# Shaping a minibinder against a Robl_LC7 domain

The starting design is a 67-residue minibinder that rests a helix and a strand against the Robl_LC7 domain-containing protein of Panagrellus redivivus.

Starting design: SEEEEKEELKEAAKEHYEFDDKEFKELPGLVLLRLELEVERENGRKYRLIAWRNEDGEVEVDIERLN

Target: MGISIKQSLQRVLTTTTDVNTIIITDQDGVPIITEGLGEKIRYINTLTNAFATALEQGVKLGLGDLKSWTFVYETQQVVVLARAPFQIYILATPEANTIALTTLIEGHLKPILLELESVYRQVNGNKGF

This is the structural model for those sequences.
Amino acid sequence: MGISIKQSLQRVLTTTTDVNTIIITDQDGVPIITEGLGEKIRYINTLTNAFATALEQGVKLGLGDLKSWTFVYETQQVVVLARAPFQIYILATPEANTIALTTLIEGHLKPILLELESVYRQVNGNKGF
Amino acid sequence: SEEEEKEELKEAAKEHYEFDDKEFKELPGLVLLRLELEVERENGRKYRLIAWRNEDGEVEVDIERLN
Repeated sequence: MGISIKQSLQRVLTTTTDVNTIIITDQDGVPIITEGLGEKIRYINTLTNAFATALEQGVKLGLGDLKSWTFVYETQQVVVLARAPFQIYILATPEANTIALTTLIEGHLKPILLELESVYRQVNGNKGF
Repeated sequence: SEEEEKEELKEAAKEHYEFDDKEFKELPGLVLLRLELEVERENGRKYRLIAWRNEDGEVEVDIERLN
């Protein structure tokens, strides 16, 4: 198979015109793969750190297990999906339909996340689950 | 009760909105307009919460049970 995980993510971005960036992190918000225009890069660590803090605060506030969070800003929206052992950050235009976007992206990401999990476990020796 | 749970979640969502709004103010163009959450409680109840800042500057939250 000649298609890498990054190439598969690139194809997802090509087929979803409203999405400009996909970031996959571990459970602590540490970036593993970033694909797309999110290489306005000085935001990535700040963004994932802030969202990791926000997710932790949500648990402390009693919001329970977070399945998805959507932040709609004037200039973009950020959809954060909890899909253990990963978190997925989808950066899209503010006009994108959040529910439709999430449904579409999840379908495309599922096989990619399964492959990434397999590789990630081998590298990390089963820690972190 | 369900009503008490909804009120707890709405207060949590308001507090979360304010935190996120403050946390992201350093980034250009990240003025938070709307926060949407889908949560599942340990009791199996699922909710959708939508939070935004109204014209008076106060955070409002709508909550709907999904199941």

The binder's first helix lies along the target's helical surface and adjoining loop, from A50 to L63. Its first strand pairs with the target strand spanning D65 to V72 through backbone hydrogen bonds, and the binder loop between helix and strand meets target Y73 and E74.

All structures and effects on binding here are computed rather than measured, with each verdict reflecting how a structure prediction model scores the interface. Every mutant is made from the running best, initially the starting design, and compared with it.

## 1. E38->Q

Problem: What happens when E38->Q removes a charge from the binder's first strand?

Solution: The mutant is comparable by the score and is not kept. Glutamine makes the same backbone hydrogen bonds to target K67 and S68 as glutamate, which suggests that the pairing does not depend on this charge.

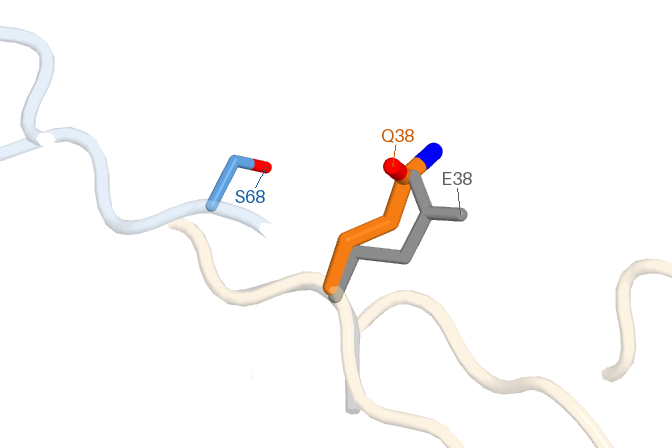
E38->Q beside target S68, with the old side chain in gray, the new one in orange and target residues in blue. Only one of the repeated predictions is pictured each time, with dashes for its possible hydrogen bonds; only those that persist from model to model count as bonds in the text.

## 2. V31->P + L37->D

Problem: How does the binder fare with V31->P in the loop and L37->D in the strand?

Solution: It is inferior by the score, and both mutations are dropped. Proline preserves valine's contacts with target E74. Aspartate still touches target W69 but loses leucine's contact with L63. A charge in these nonpolar surroundings is a plausible cost, although neither mutation is tested alone.

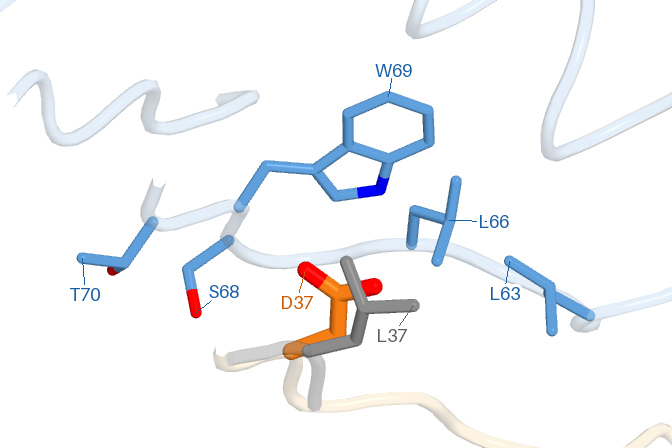
L37->D with target L63, L66, S68, W69 and T70.

## 3. F19->Y + L37->V

Problem: What follows from pairing F19->Y in the helix with L37->V in the strand?

Solution: By the score, the mutant ties with the running best, which stays. Tyrosine keeps target Q57 and trades T53 for A54. The shorter valine retains target W69 but no longer reaches L63, so that contact appears dispensable in this combination.

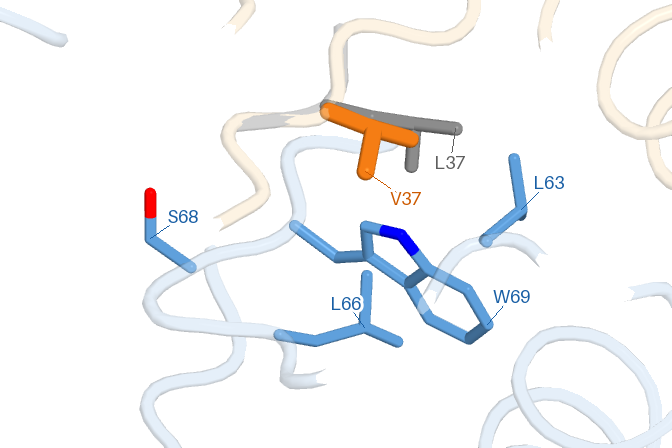
L37->V with target L63, L66, S68 and W69.

## 4. E40->D

Problem: Does shortening an acidic strand residue with E40->D matter?

Solution: The score is essentially unchanged, so E40 remains. Both residues form a backbone hydrogen bond with target D65 and lie against K67. Aspartate keeps the negative charge, and the extra length of glutamate seems unnecessary.

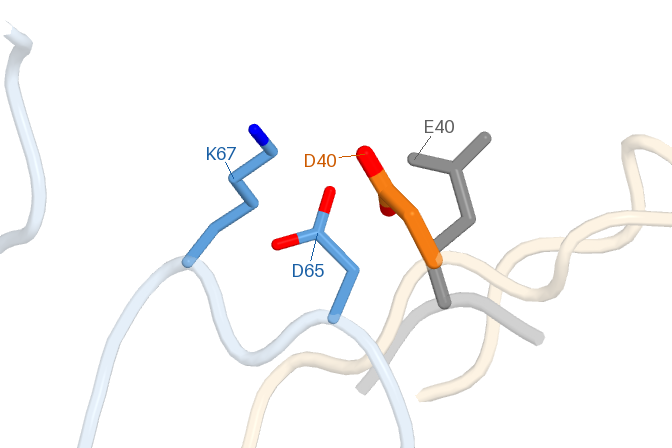
E40->D beside target D65 and K67.

## 5. L27->V + L33->V

Problem: What is the effect of trimming two leucines, L27->V in the helix and L33->V in the strand?

Solution: The pair is level by the score and is set aside. Binder position 27 only grazes target T46 in either form. At position 33, valine maintains the backbone bond to target V72 and the packing against Y73 and E74, so a smaller aliphatic group apparently suffices.

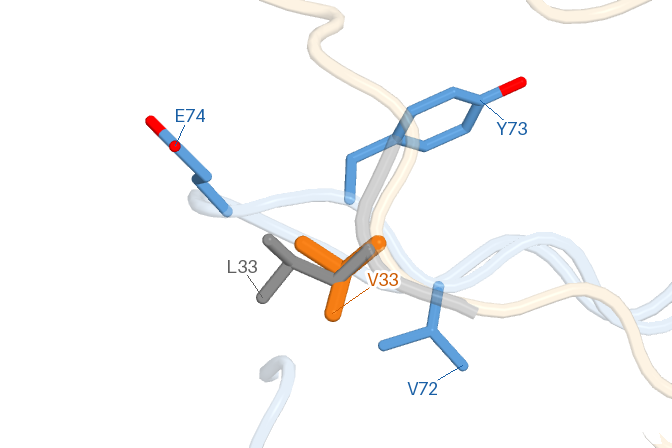
L33->V with target V72, Y73 and E74.

## 6. L35->I

Problem: How does the strand respond when L35->I moves a side-chain branch toward the backbone?

Solution: The two designs are equivalent by the score, and leucine stays. Either isomer rests on target F71, probably offering its ring a similar nonpolar surface.

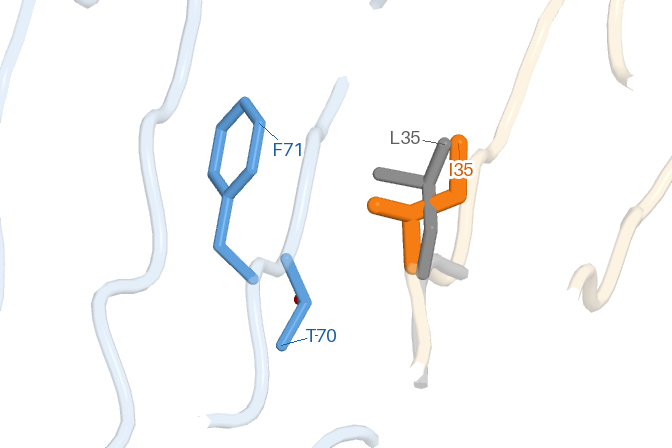
L35->I beside target T70 and F71.

## 7. F19->L

Problem: What happens when F19->L takes an aromatic ring out of the helix?

Solution: The mutant is on a par by the score and is not adopted. Phenylalanine lies against target T53 and Q57, whereas leucine finds no consistent partner. A contact can evidently appear in a model while adding little to predicted binding.

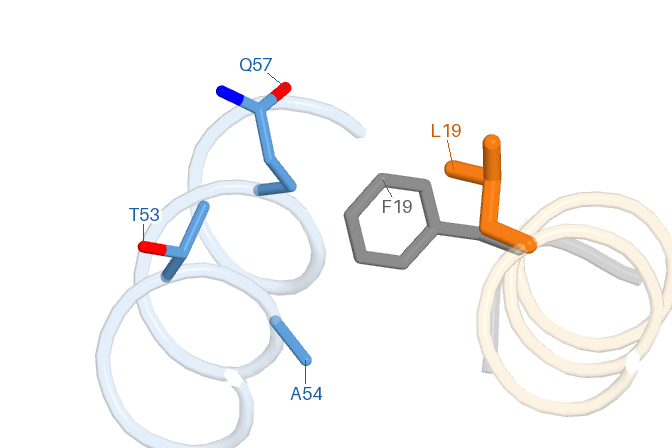
F19->L with target T53, A54 and Q57.

## 8. L33->F

Problem: How does L33->F, which puts a ring near the start of the strand, compare?

Solution: It is inferior by the score, so leucine is retained. The backbone bond to target V72 survives, but packing shifts from target Y73 and E74 to V72 and Y73. Binder V31 also stops packing against E74. Since valine is tolerated here, the ring's bulk may be disturbing the local fit.

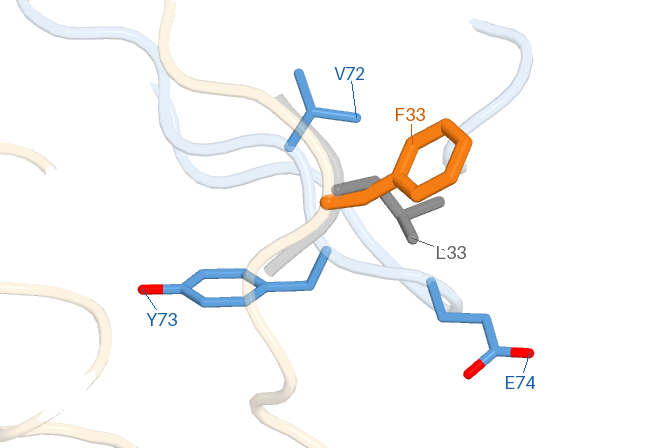
L33->F with target V72, Y73 and E74.

## 9. P28->Y

Problem: What does P28->Y do at the end of the binder's first helix?

Solution: This mutant is superior by the score and becomes the running best. Proline only brushes target Y43, while tyrosine settles against T46 and A50. The larger side chain probably helps by covering helical surface beyond proline's reach, though removing proline's backbone constraint could also contribute.

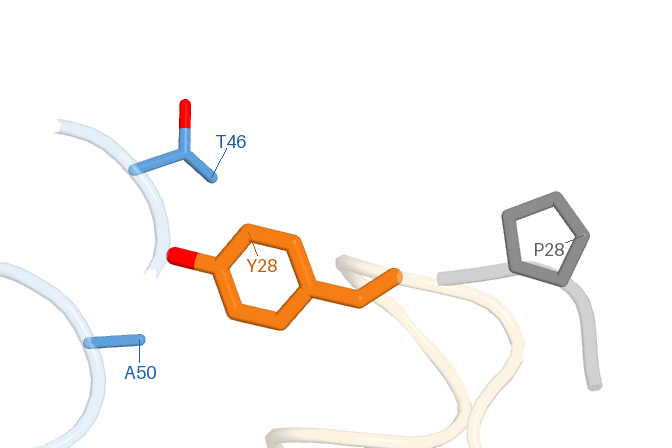
P28->Y with target T46 and A50, the old binder superimposed on the new pose.

## 10. R34->F

Problem: What comes of exchanging a charged strand residue for an aromatic one with R34->F?

Solution: The result is far inferior by the score, and arginine stays. R34 pairs its backbone with target V72 and also packs against it. The mutant cannot be placed reliably on the target, so there are no trustworthy new contacts to explain the decline.

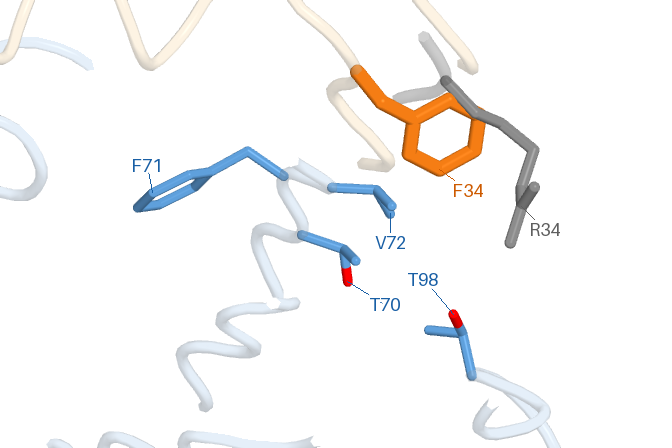
R34->F with target T70, F71, V72 and T98.

## 11. Y28->W + L37->Y

Problem: How do two larger side chains fare, Y28->W in the helix and L37->Y in the strand?

Solution: Together they are inferior by the score and are discarded. Tryptophan adds target L47 to T46 and A50. Y37 touches target L63, L66 and W69, just as leucine does in the running best. Elsewhere, binder H16 gains target Q57, while binder L32 loses target F71. The added bulk may shift the fit, but neither mutation can be singled out.

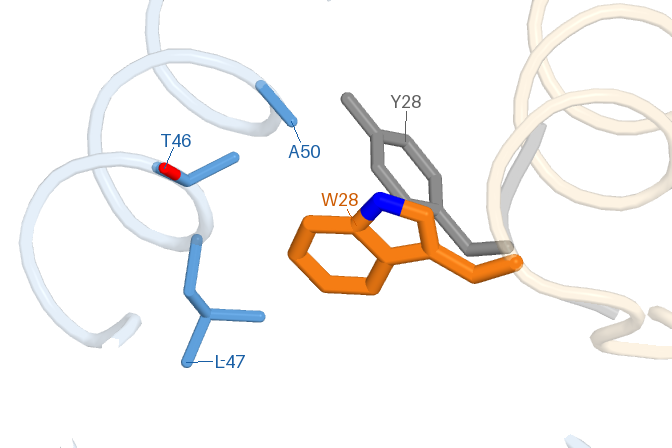
Y28->W with target T46, L47 and A50.

## 12. L9->V + D20->V

Problem: What results from placing two valines in the helix through L9->V + D20->V?

Solution: The score shows no real difference, and neither is carried forward. Position 9 largely withdraws from target L63, position 20 stays against target F71, and binder V31 loses its backbone bond and packing with target E74. Both mutations could be neutral, or their effects could cancel.

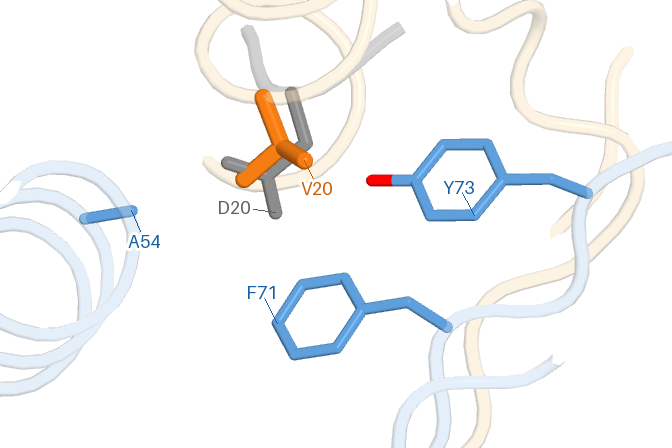
D20->V with target A54, F71 and Y73.

## 13. E38->S

Problem: Does a small polar residue in the strand, E38->S, change anything?

Solution: Serine is comparable by the score, so glutamate remains. The backbone bonds to target K67 and S68 persist, with added packing on S68. As with glutamine, this position seems to work mainly through its backbone.

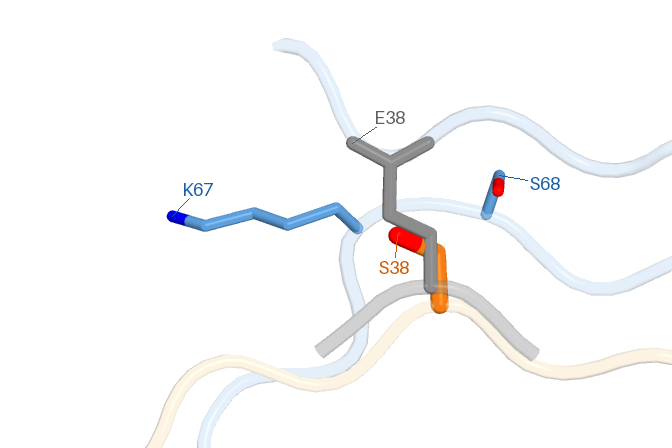
E38->S beside target K67 and S68.

## 14. L32->E

Problem: What happens when L32->E brings a charge into the binder's loop?

Solution: By the score the mutant is inferior, and it is dropped. Leucine sits against target F71 and Y73, but glutamate keeps only Y73. Binder L33 gains packing on target V72, evidently without compensating. A carboxylate is costly to remove from water and probably suits this aromatic patch poorly.

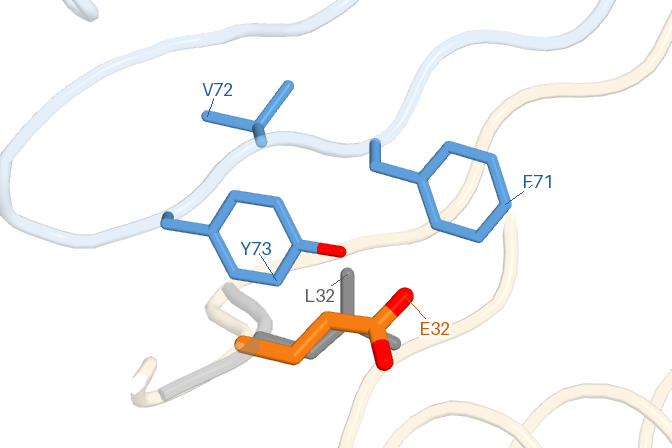
L32->E with target F71, V72 and Y73.

## 15. H16->Y + E23->Y

Problem: How does the helix fare with two tyrosines, H16->Y + E23->Y?

Solution: The pair is superior by the score, and both enter the running best. Histidine touches target A54, G58, L63 and W69. Y16 keeps all but W69, adds Q57, L61 and F71, and hydrogen bonds to the backbone of A54. Y23 reaches target A50 and T53, where glutamate has no lasting contact.

Binder L9 loses target L63, and binder E40 loses its backbone bond to target D65. Broader coverage of the target helix plausibly outweighs these losses, but the credit belongs to the pair.

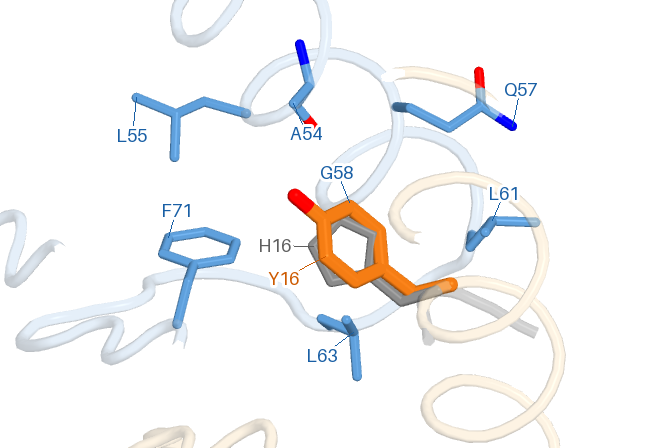
H16->Y with target A54, L55, Q57, G58, L61, L63 and F71.

## 16. D20->V

Problem: What does D20->V do alone, now that it lies between binder Y16 and Y23 on the helix?

Solution: It proves superior by the score and is carried forward. Valine gives up aspartate's hydrogen bond to target Y73 while staying against F71. Binder L9 regains target L63, binder E36 meets target T70, and binder Y16 gains a hydrogen bond to target W69 as it leaves F71. Binder Y28 loses a hydrogen bond to the target T46 backbone, and binder L30 parts from target Q76.

A nonpolar residue may fit better among these rings. The tie in mutant 12 could reflect either the accompanying L9->V or the absence of the two tyrosines.

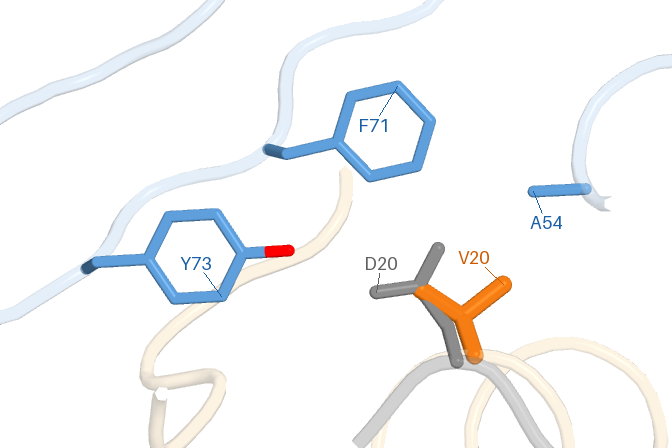
D20->V beside target A54, F71 and Y73.

## 17. Y16->R

Problem: What is the effect of Y16->R, which places a long, positive side chain in the helix?

Solution: The mutant is far inferior by the score, so tyrosine stays. Arginine preserves the hydrogen bond to the target A54 backbone and packing on A54, Q57 and W69. It loses G58, L61, L63 and the hydrogen bond to W69. Other contacts slip too, including binder E15 with target L61. This largely nonpolar site seems to favor a broad ring over a flexible, charged chain.

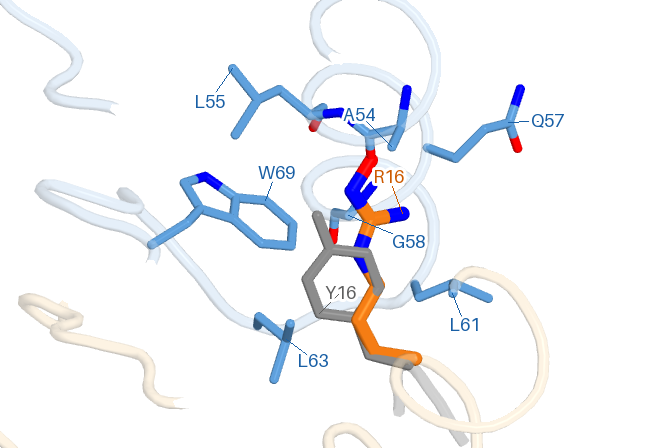
Y16->R with target A54, L55, Q57, G58, L61, L63 and W69.

## 18. F24->L + L30->Y

Problem: What follows when F24->L removes a ring from the helix and L30->Y adds one to the loop?

Solution: The mutant is level by the score and is not kept. L24 holds target A50 and F51 but loses A54, while Y30 meets target Y73 as leucine does. Binder Y28 gains target T46, and binder Y23 loses target A50. Much the same surface stays covered, which may explain the tie.

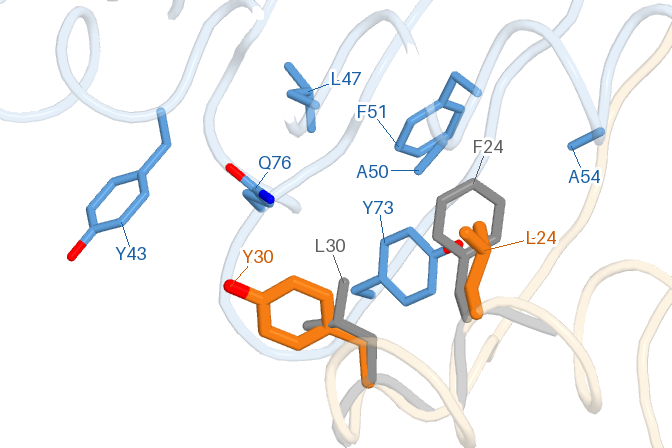
F24->L + L30->Y with target Y43, L47, A50, F51, A54, Y73 and Q76.

## What this target wants from a binder

The overall best carries H16->Y + D20->V + E23->Y + P28->Y. It is far superior to the starting design by the score, and its interface is predicted with confidence.

Final design: SEEEEKEELKEAAKEYYEFVDKYFKELYGLVLLRLELEVERENGRKYRLIAWRNEDGEVEVDIERLN

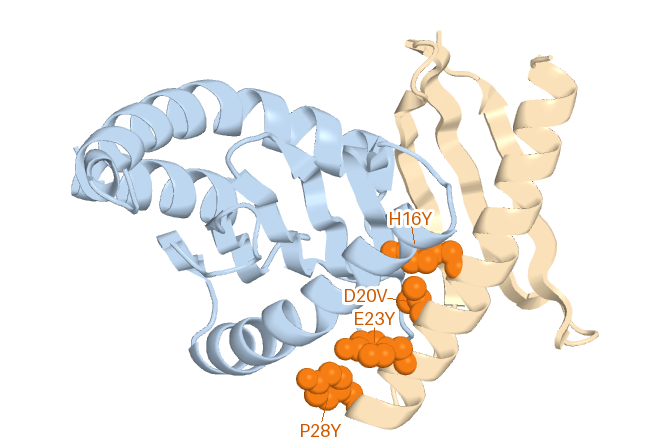
The final complex, with the target in pale blue, the binder in pale orange and side chains that differ from the start as orange spheres.

The predictions favor a binder helix that covers the target's helical face with aromatic side chains. Binder Y16 occupies the site around target A54, G58, L61, L63 and W69, Y23 covers target A50 and T53, and Y28 reaches target L47 and A50. Y16 and Y23, introduced together, also supply hydrogen bonds. With them present, nonpolar valine is preferred to aspartate at position 20, against target F71.

The favored design also pairs its strand with the target through the backbones of binder positions 33, 34, 36, 38 and 40. Aliphatic residues at 32, 33, 35 and 37 meet the target's W69, F71 and Y73. Positions 19 and 38 appear permissive, and conservative mutations are tolerated at 33, 35 and 40.

The predictions argue most strongly against arginine at binder position 16 and against replacing R34 with phenylalanine, although the latter remains unexplained. They also disfavor glutamate at 32 and phenylalanine at 33. Aspartate and tyrosine at 37 appear only in inferior double mutants, so a modest aliphatic side chain is the better-supported choice there.